User: The target is a lysozyme inhibitor LprI-like N-terminal domain-containing protein from Cyanophyceae, and the binder is a nanobody.

Target: MQLAQNPNCNNPQTQSEMNICASIAYQNADRKLNQVYRQLLPKLSAARKQKLISAQQAWIKFRDSSCEFERSAFEGGSIAPMIYSNCLAAVTEQRTKDLRRYLEDSDL

Starting binder: QVQLQESGGGLVQPGGSLRLSCAASGSISSYFYLGWYRQPPGKQREWVATIITDDDIDYADSVKGRFAISRDNAKNTVYLQMNDLKPEDTAVYYCNAMTMSTNSWGQGTQVTVSS

The predicted pose of the binder on its target:
Amino acid sequence: MQLAQNPNCNNPQTQSEMNICASIAYQNADRKLNQVYRQLLPKLSAARKQKLISAQQAWIKFRDSSCEFERSAFEGGSIAPMIYSNCLAAVTEQRTKDLRRYLEDSDL
Amino acid sequence: QVQLQESGGGLVQPGGSLRLSCAASGSISSYFYLGWYRQPPGKQREWVATIITDDDIDYADSVKGRFAISRDNAKNTVYLQMNDLKPEDTAVYYCNAMTMSTNSWGQGTQVTVSS
Repeated sequence: MQLAQNPNCNNPQTQSEMNICASIAYQNADRKLNQVYRQLLPKLSAARKQKLISAQQAWIKFRDSSCEFERSAFEGGSIAPMIYSNCLAAVTEQRTKDLRRYLEDSDL
Repeated sequence: QVQLQESGGGLVQPGGSLRLSCAASGSISSYFYLGWYRQPPGKQREWVATIITDDDIDYADSVKGRFAISRDNAKNTVYLQMNDLKPEDTAVYYCNAMTMSTNSWGQGTQVTVSS
């Protein structure tokens, strides 16, 4: 029986399992980012909403380019998907932290 | 990421109307932000309208009262109804779909309002 569908991400044993676990970490980070935005955007004026969306568009471009740069060091290797996913997760987690600060400050 | 294709642009006289359509290659119901932007000749792309939910719709001041954004999730299509068109509305119109981690643009459709 394969473990590849739901590995134990506290102790992955193969590169394939590590790649899957990194993908799961990114999915979780992505979900949390969208949750913060769902709380934050309704609190903003139309003008401020558009400024934040513009910043998010720039951030997506930054994230993708930064993580492609990191991945490119391992082009063609079995580790490359893990490097990319872990980078996406880390950058996304930092963005979520920054946005939570806005939400908690209440002076929107 | 979803692929977007705009249609419905064309040449129209001032005071006329057009409806732009933006067909998506996949489900738009998962997208948090759907919007229209435009790029007038020789100028930077500017925001026109956004729909986050059917109750959370915003418009740029220059189009408020004349333009209406809507969506049809069953057809995976976003619309921009443009009424009382003016020469300053002449631009390439772009559809935009976002989650907070993905950002997709169409290739644009030309709208020309000639006096």

Where is the site?

Model: On the target's helices, between D30 and R63. All structures and outcomes here are computed, not measured. Numbering is sequential along each chain, with no antibody scheme. Mutations are the binder's, and the residues they contact are the target's. Each trial is compared with the template, the best design so far.

User: The first trial combines Y33→E, D56→N and S101→T. Y33 hydrogen-bonds to Q50 and packs on I53, D56 salt-bridges K49, and S101 hydrogen-bonds to D30 and, through its backbone, R63. Stronger, weaker or unchanged?

Model: Much weaker, as predicted. E33 turns to target Y37, N56 hydrogen-bonds to K49, and T101 keeps serine's bonds. These contacts don't explain the drop.

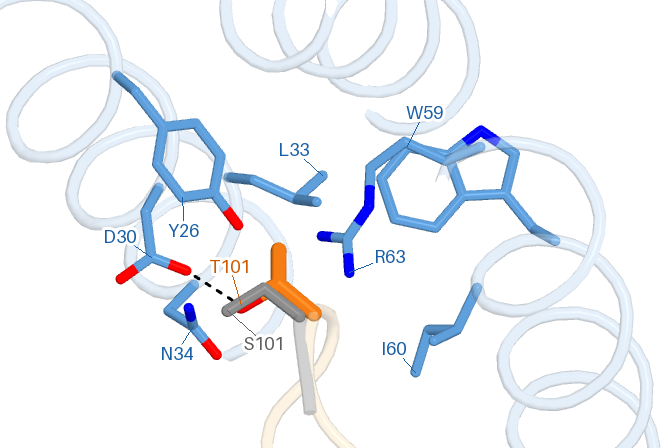
S101→T near D30 and R63, with the old side chain gray, the new one orange and target residues blue. Only one of the repeated predictions is pictured each time, with dashes for its possible hydrogen bonds; a bond that most other predictions lack is treated as absent in the text.

User: Take M98→R, S101→A and N103→L in CDR3. M98 packs on I53, Q56 and Q57, S101 bonds to D30, and N103 grazes Q57 and I60. True or false: this costs binding.

Model: True, a large predicted loss, with no reliable pose. Charging position 98 or removing serine's hydroxyl could be responsible.

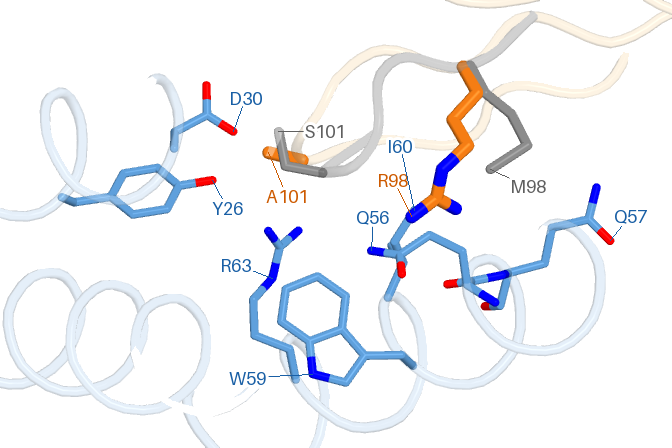
S101→A and M98→R overlaid on the template's pose, near D30, Q56 and Q57.

User: T50 hydrogen-bonds to Q50, D56 pairs with K49, and T102 brushes I60. Do T50→V, D56→I and T102→D impair binding?

Model: Yes, severely in the prediction, and the docking becomes uncertain. Valine and isoleucine cannot make those polar bonds, which may contribute.

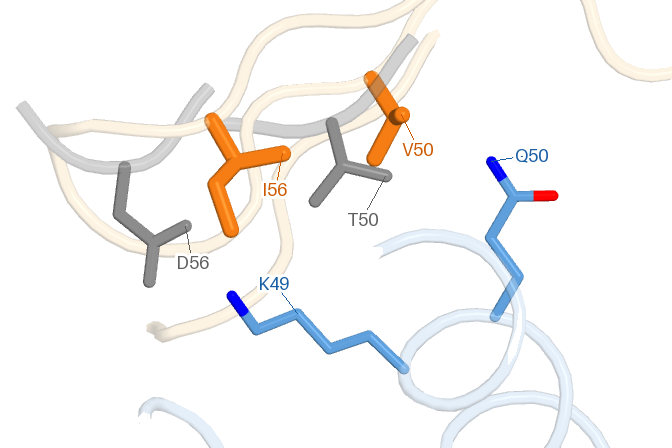
D56→I and T50→V beside K49 and Q50.

User: F32 in CDR1 rests on R38 and L41. How does F32→T affect affinity?

Model: No discernible predicted effect. Threonine only skims N34, R38 and L41, so the ring seems dispensable.

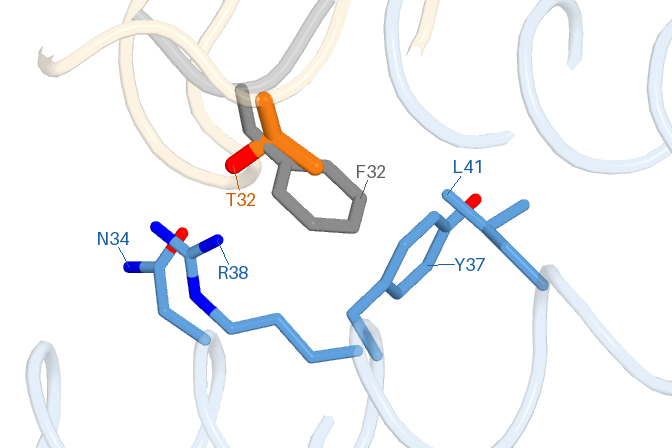
F32→T near N34, R38 and L41.

User: Would F32→D, D58→W and M100→L improve on the template? F32 covers R38 and L41, D58 meets A46 and salt-bridges K49, and M100 packs on L33, N34, Y37 and I53.

Model: No, a predicted lateral move. D32 hardly touches the target, W58 lies on A46 and K49, and L100 keeps similar packing. Both salt bridges to K49 go, perhaps offset by tryptophan's packing.

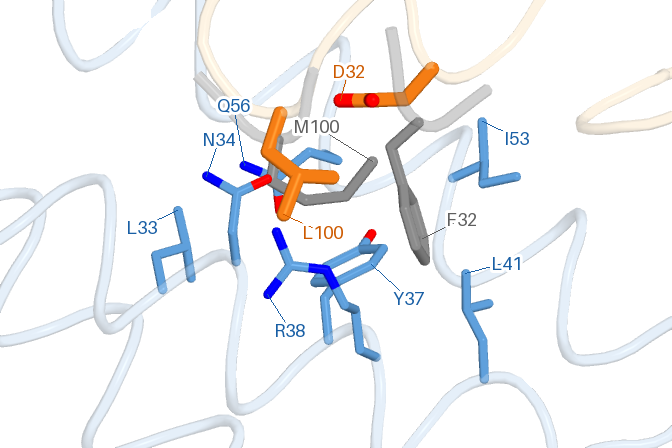
M100→L and F32→D near L33, Y37 and L41.

User: I52 in CDR2 grazes K49. I52→D: keep or toss?

Model: Either, as predicted binding holds, so the template stays. Aspartate makes no salt bridge with K49, and gains and losses elsewhere may cancel.

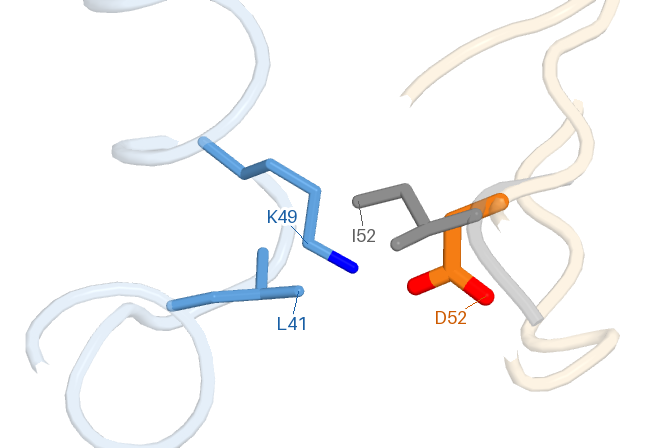
I52→D near L41 and K49.

User: Sort F32→H, M98→Q and M100→T as stronger, weaker or unchanged. The old residues pack around R38, Q57 and target Y37, respectively.

Model: Far weaker by prediction, without a dependable pose. Positions 32 and 100 have tolerated other changes, which tentatively points to M98.

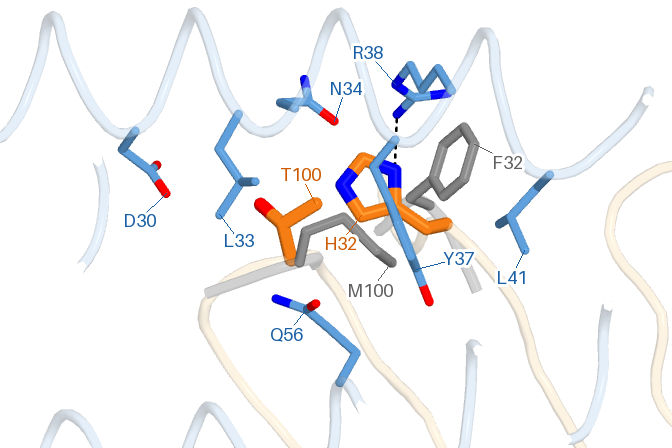
M100→T and F32→H near N34, Y37 and R38.

User: True or false: D56→N alone, removing a salt bridge to K49, costs binding.

Model: False, predicted binding is retained. Asparagine hydrogen-bonds to K49, which apparently suffices.

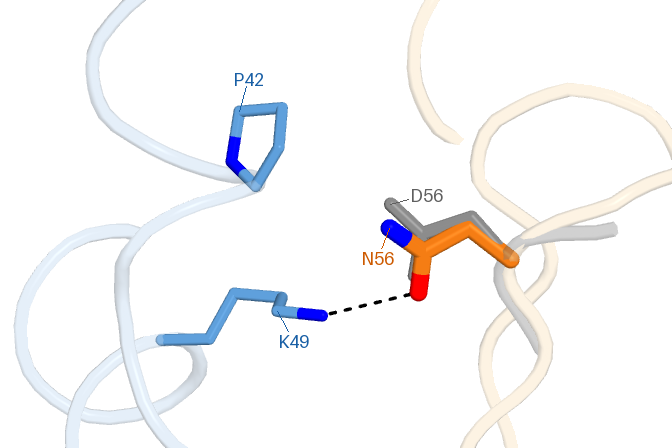
D56→N near P42 and K49.

User: S101 bonds to D30 and R63. Is binding impaired by S101→P?

Model: Yes, heavily in the model, and no convincing pose remains. Proline lacks the hydroxyl and constrains the backbone, probably disrupting both bonds.

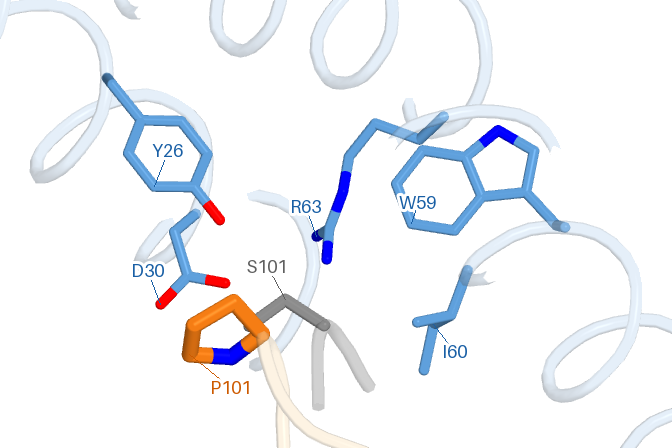
S101→P near D30 and R63.

User: N103 lightly touches Q57 and I60. Evaluate N103→H.

Model: Predicted affinity falls sharply, and the placement is unreliable. Such light contacts don't explain it, though the ring might disturb the loop's shape.

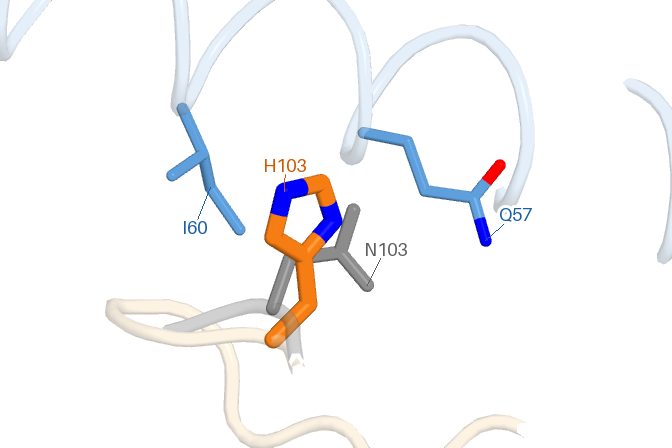
N103→H beside Q57 and I60.

User: T102 just reaches I60. Would T102→L be an upgrade?

Model: No, predicted binding stays level. Leucine also only brushes I60, so its hydrophobic surface likely goes unused.

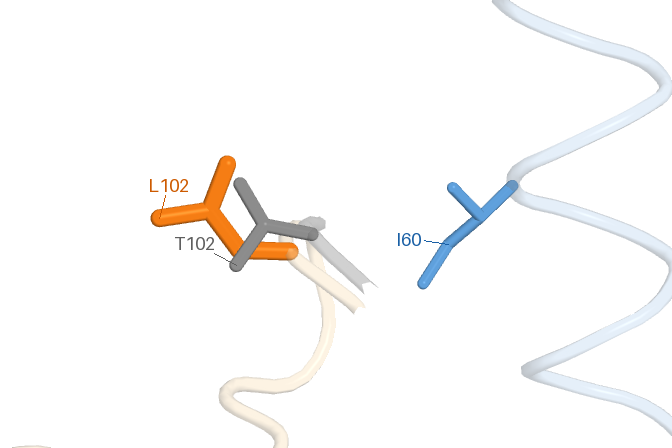
T102→L beside I60.

User: Keep or toss F32→E, M98→A and M100→L? These replace packing on R38 and L41, on I53, Q56 and Q57, and around target Y37.

Model: Toss. Predicted binding is far worse, with no settled pose. L100 and an acid at 32 were tolerated earlier, so M98 is again the suspect.

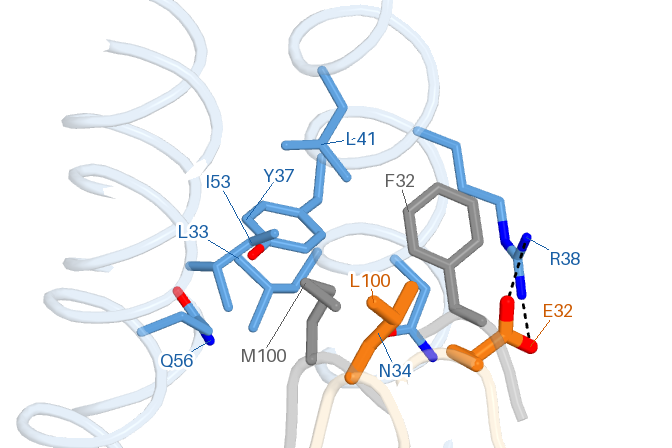
M100→L and F32→E near Y37, R38 and L41.

User: Consider F32→T, T53→S and S101→T. F32 packs on R38 and L41, binder T53 has no steady contact, and S101 bonds to D30 and R63. Stronger, weaker or unchanged?

Model: Predicted stronger, and all three enter the template. T101 keeps both bonds and adds packing on D30 and L33, while T32 makes little contact and S53 no lasting one. Threonine's extra methyl may help at 101, but no trial isolates it.

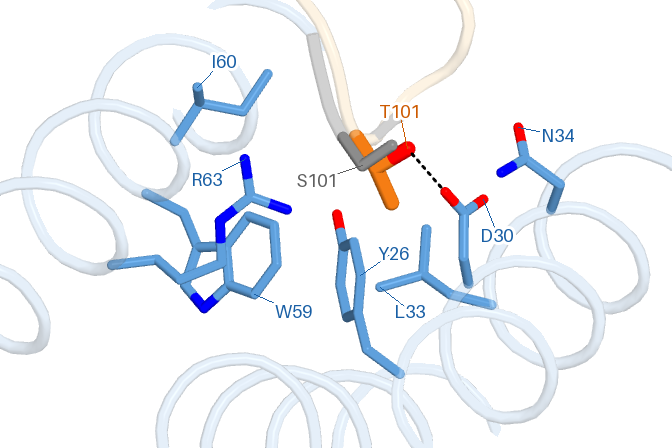
S101→T near D30, L33 and R63.

User: D56 pairs with K49, N96 hydrogen-bonds to Q57, and T102 skims I60. True or false: D56→T, N96→M and T102→P cost binding.

Model: True, a steep predicted loss, with no trustworthy pose. Losing the amide at 96 or stiffening CDR3 with proline might explain it.

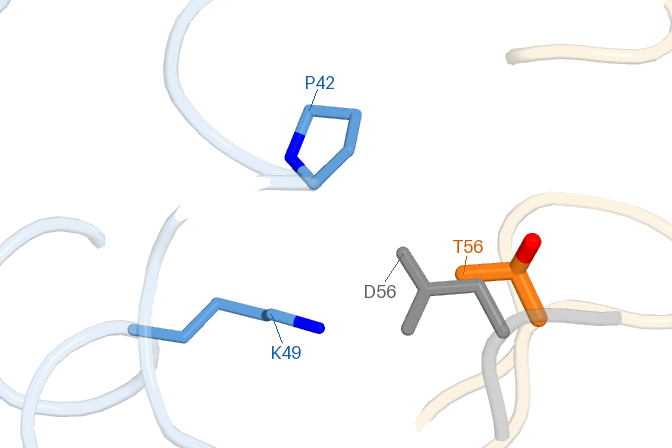
D56→T overlaid on the template's pose, near P42 and K49.

User: M100 now packs on target Y37 and I53, and its backbone bonds to Q56. Does M100→G impair binding?

Model: No, predicted binding is enhanced, and G100 joins the template. Its backbone bonds to both N34 and Q56, while binder T101 gains a bond to N34 and packing on W59. Glycine's small size and flexibility may let the loop settle closer.

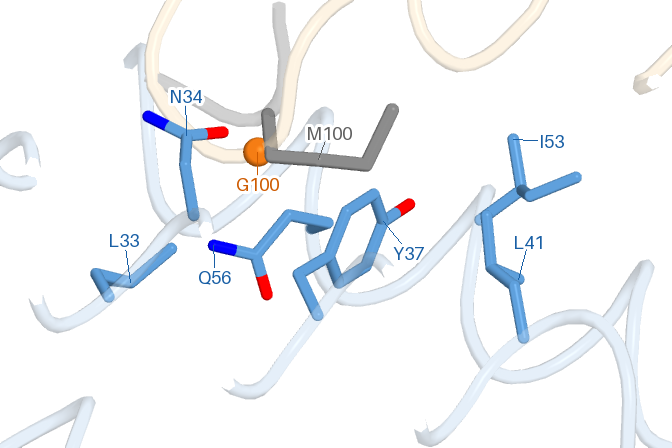
M100→G near N34, Y37 and Q56.

User: D58 packs on A46 and salt-bridges K49. Evaluate D58→Y.

Model: Predicted affinity decreases, although tyrosine packs on A46, K49 and Q50 and hydrogen-bonds to Q50. The lost charge may matter, but the earlier W58 combination tolerated that, so the cause is unclear.

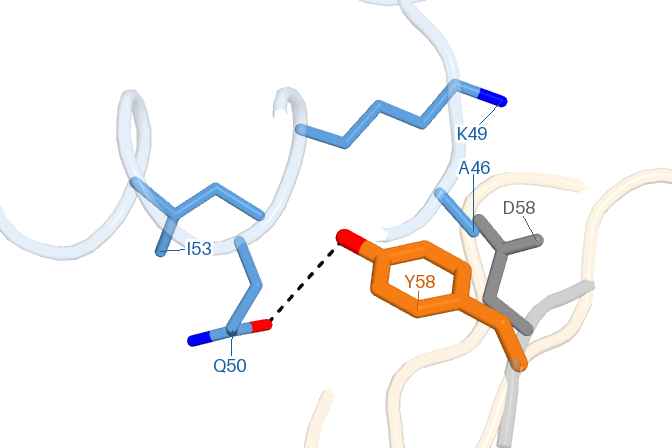
D58→Y near A46, K49 and Q50.

User: T101 bonds to D30, N34 and R63, and packs on D30, L33 and W59. Would T101→R improve the template?

Model: No, a major predicted setback. Arginine salt-bridges D30 but loses the N34 bond and the packing on L33 and W59. It is probably too long for this niche.

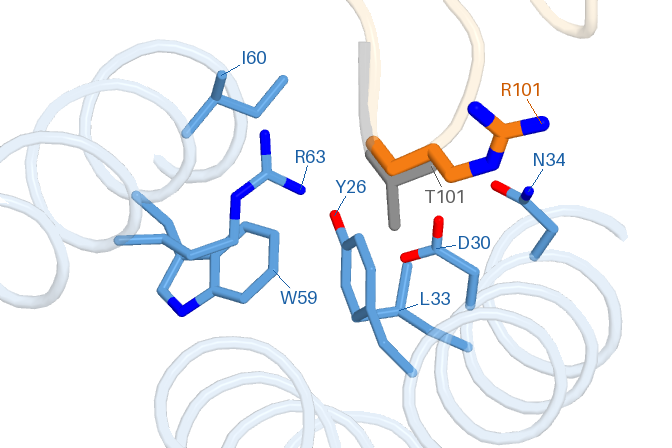
T101→R near D30, L33, N34 and W59.

User: D56 still pairs with K49. D56→N on this template: keep or toss?

Model: Either, since predicted binding is unaffected, so D56 stays. Asparagine bonds to K49 and the backbone of P42, plausibly compensating for the charge.

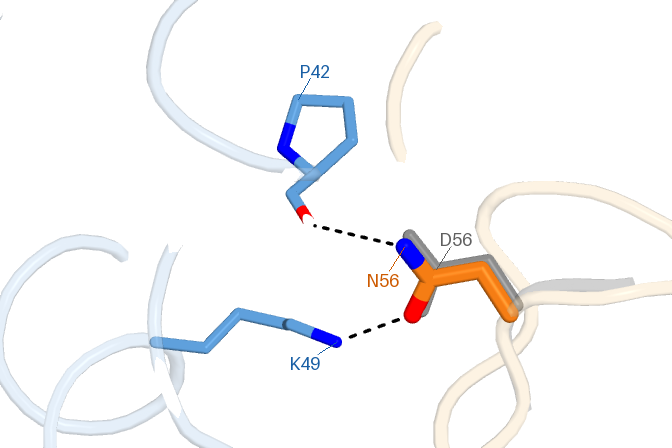
D56→N beside P42 and K49.

User: Y33 now packs on I53, having lost its bond to Q50. Is Y33→E stronger, weaker or unchanged?

Model: Predicted stronger, and it is adopted. Glutamate hydrogen-bonds to target Y37 and packs on Y37, L41 and I53, likely fitting better than the ring. It fared badly in the first combination, so the surrounding residues seem to matter.

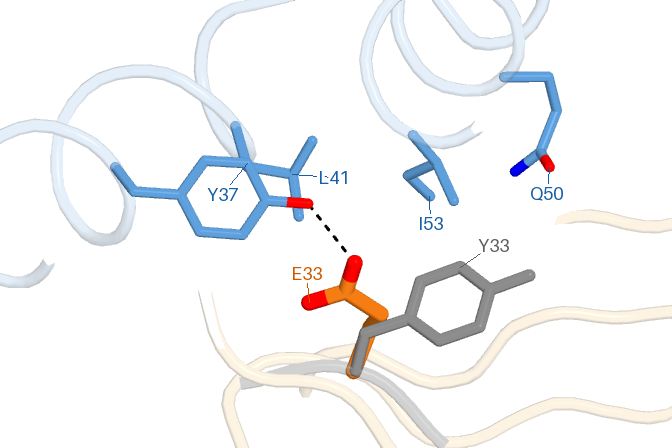
Y33→E near target Y37, L41 and I53.

User: Which design is best overall, and what does this target want?

Model: That last one, with F32→T, Y33→E, T53→S, M100→G and S101→T. It is predicted to bind far better than the start, with a confidently modelled interface.

Final binder: QVQLQESGGGLVQPGGSLRLSCAASGSISSYTELGWYRQPPGKQREWVATIISDDDIDYADSVKGRFAISRDNAKNTVYLQMNDLKPEDTAVYYCNAMTGTTNSWGQGTQVTVSS

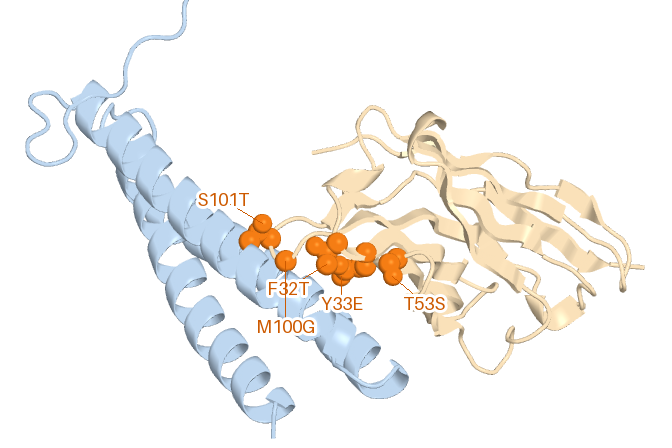
The final complex, with the target pale blue, the binder pale orange and the changed side chains as orange spheres.

The predictions favor a compact CDR3: glycine at 100, its backbone bonding to N34 and Q56, and a small hydroxyl residue at 101, bonding to D30 beside L33 and W59. They favor retaining M98 against Q57, since every variant replacing it fares badly, though none changes it alone.

In this setting, glutamate at 33 suits target Y37. Position 56 takes aspartate or asparagine facing K49, and 58 is best left as aspartate. Binder W47 and T50 bond to Q50, and binder Y37 to Q57, though their importance is not tested individually.

Positions 32, 52 and 102 allow some variation. The predictions disfavor proline or arginine at 101, histidine at 103 and tyrosine at 58.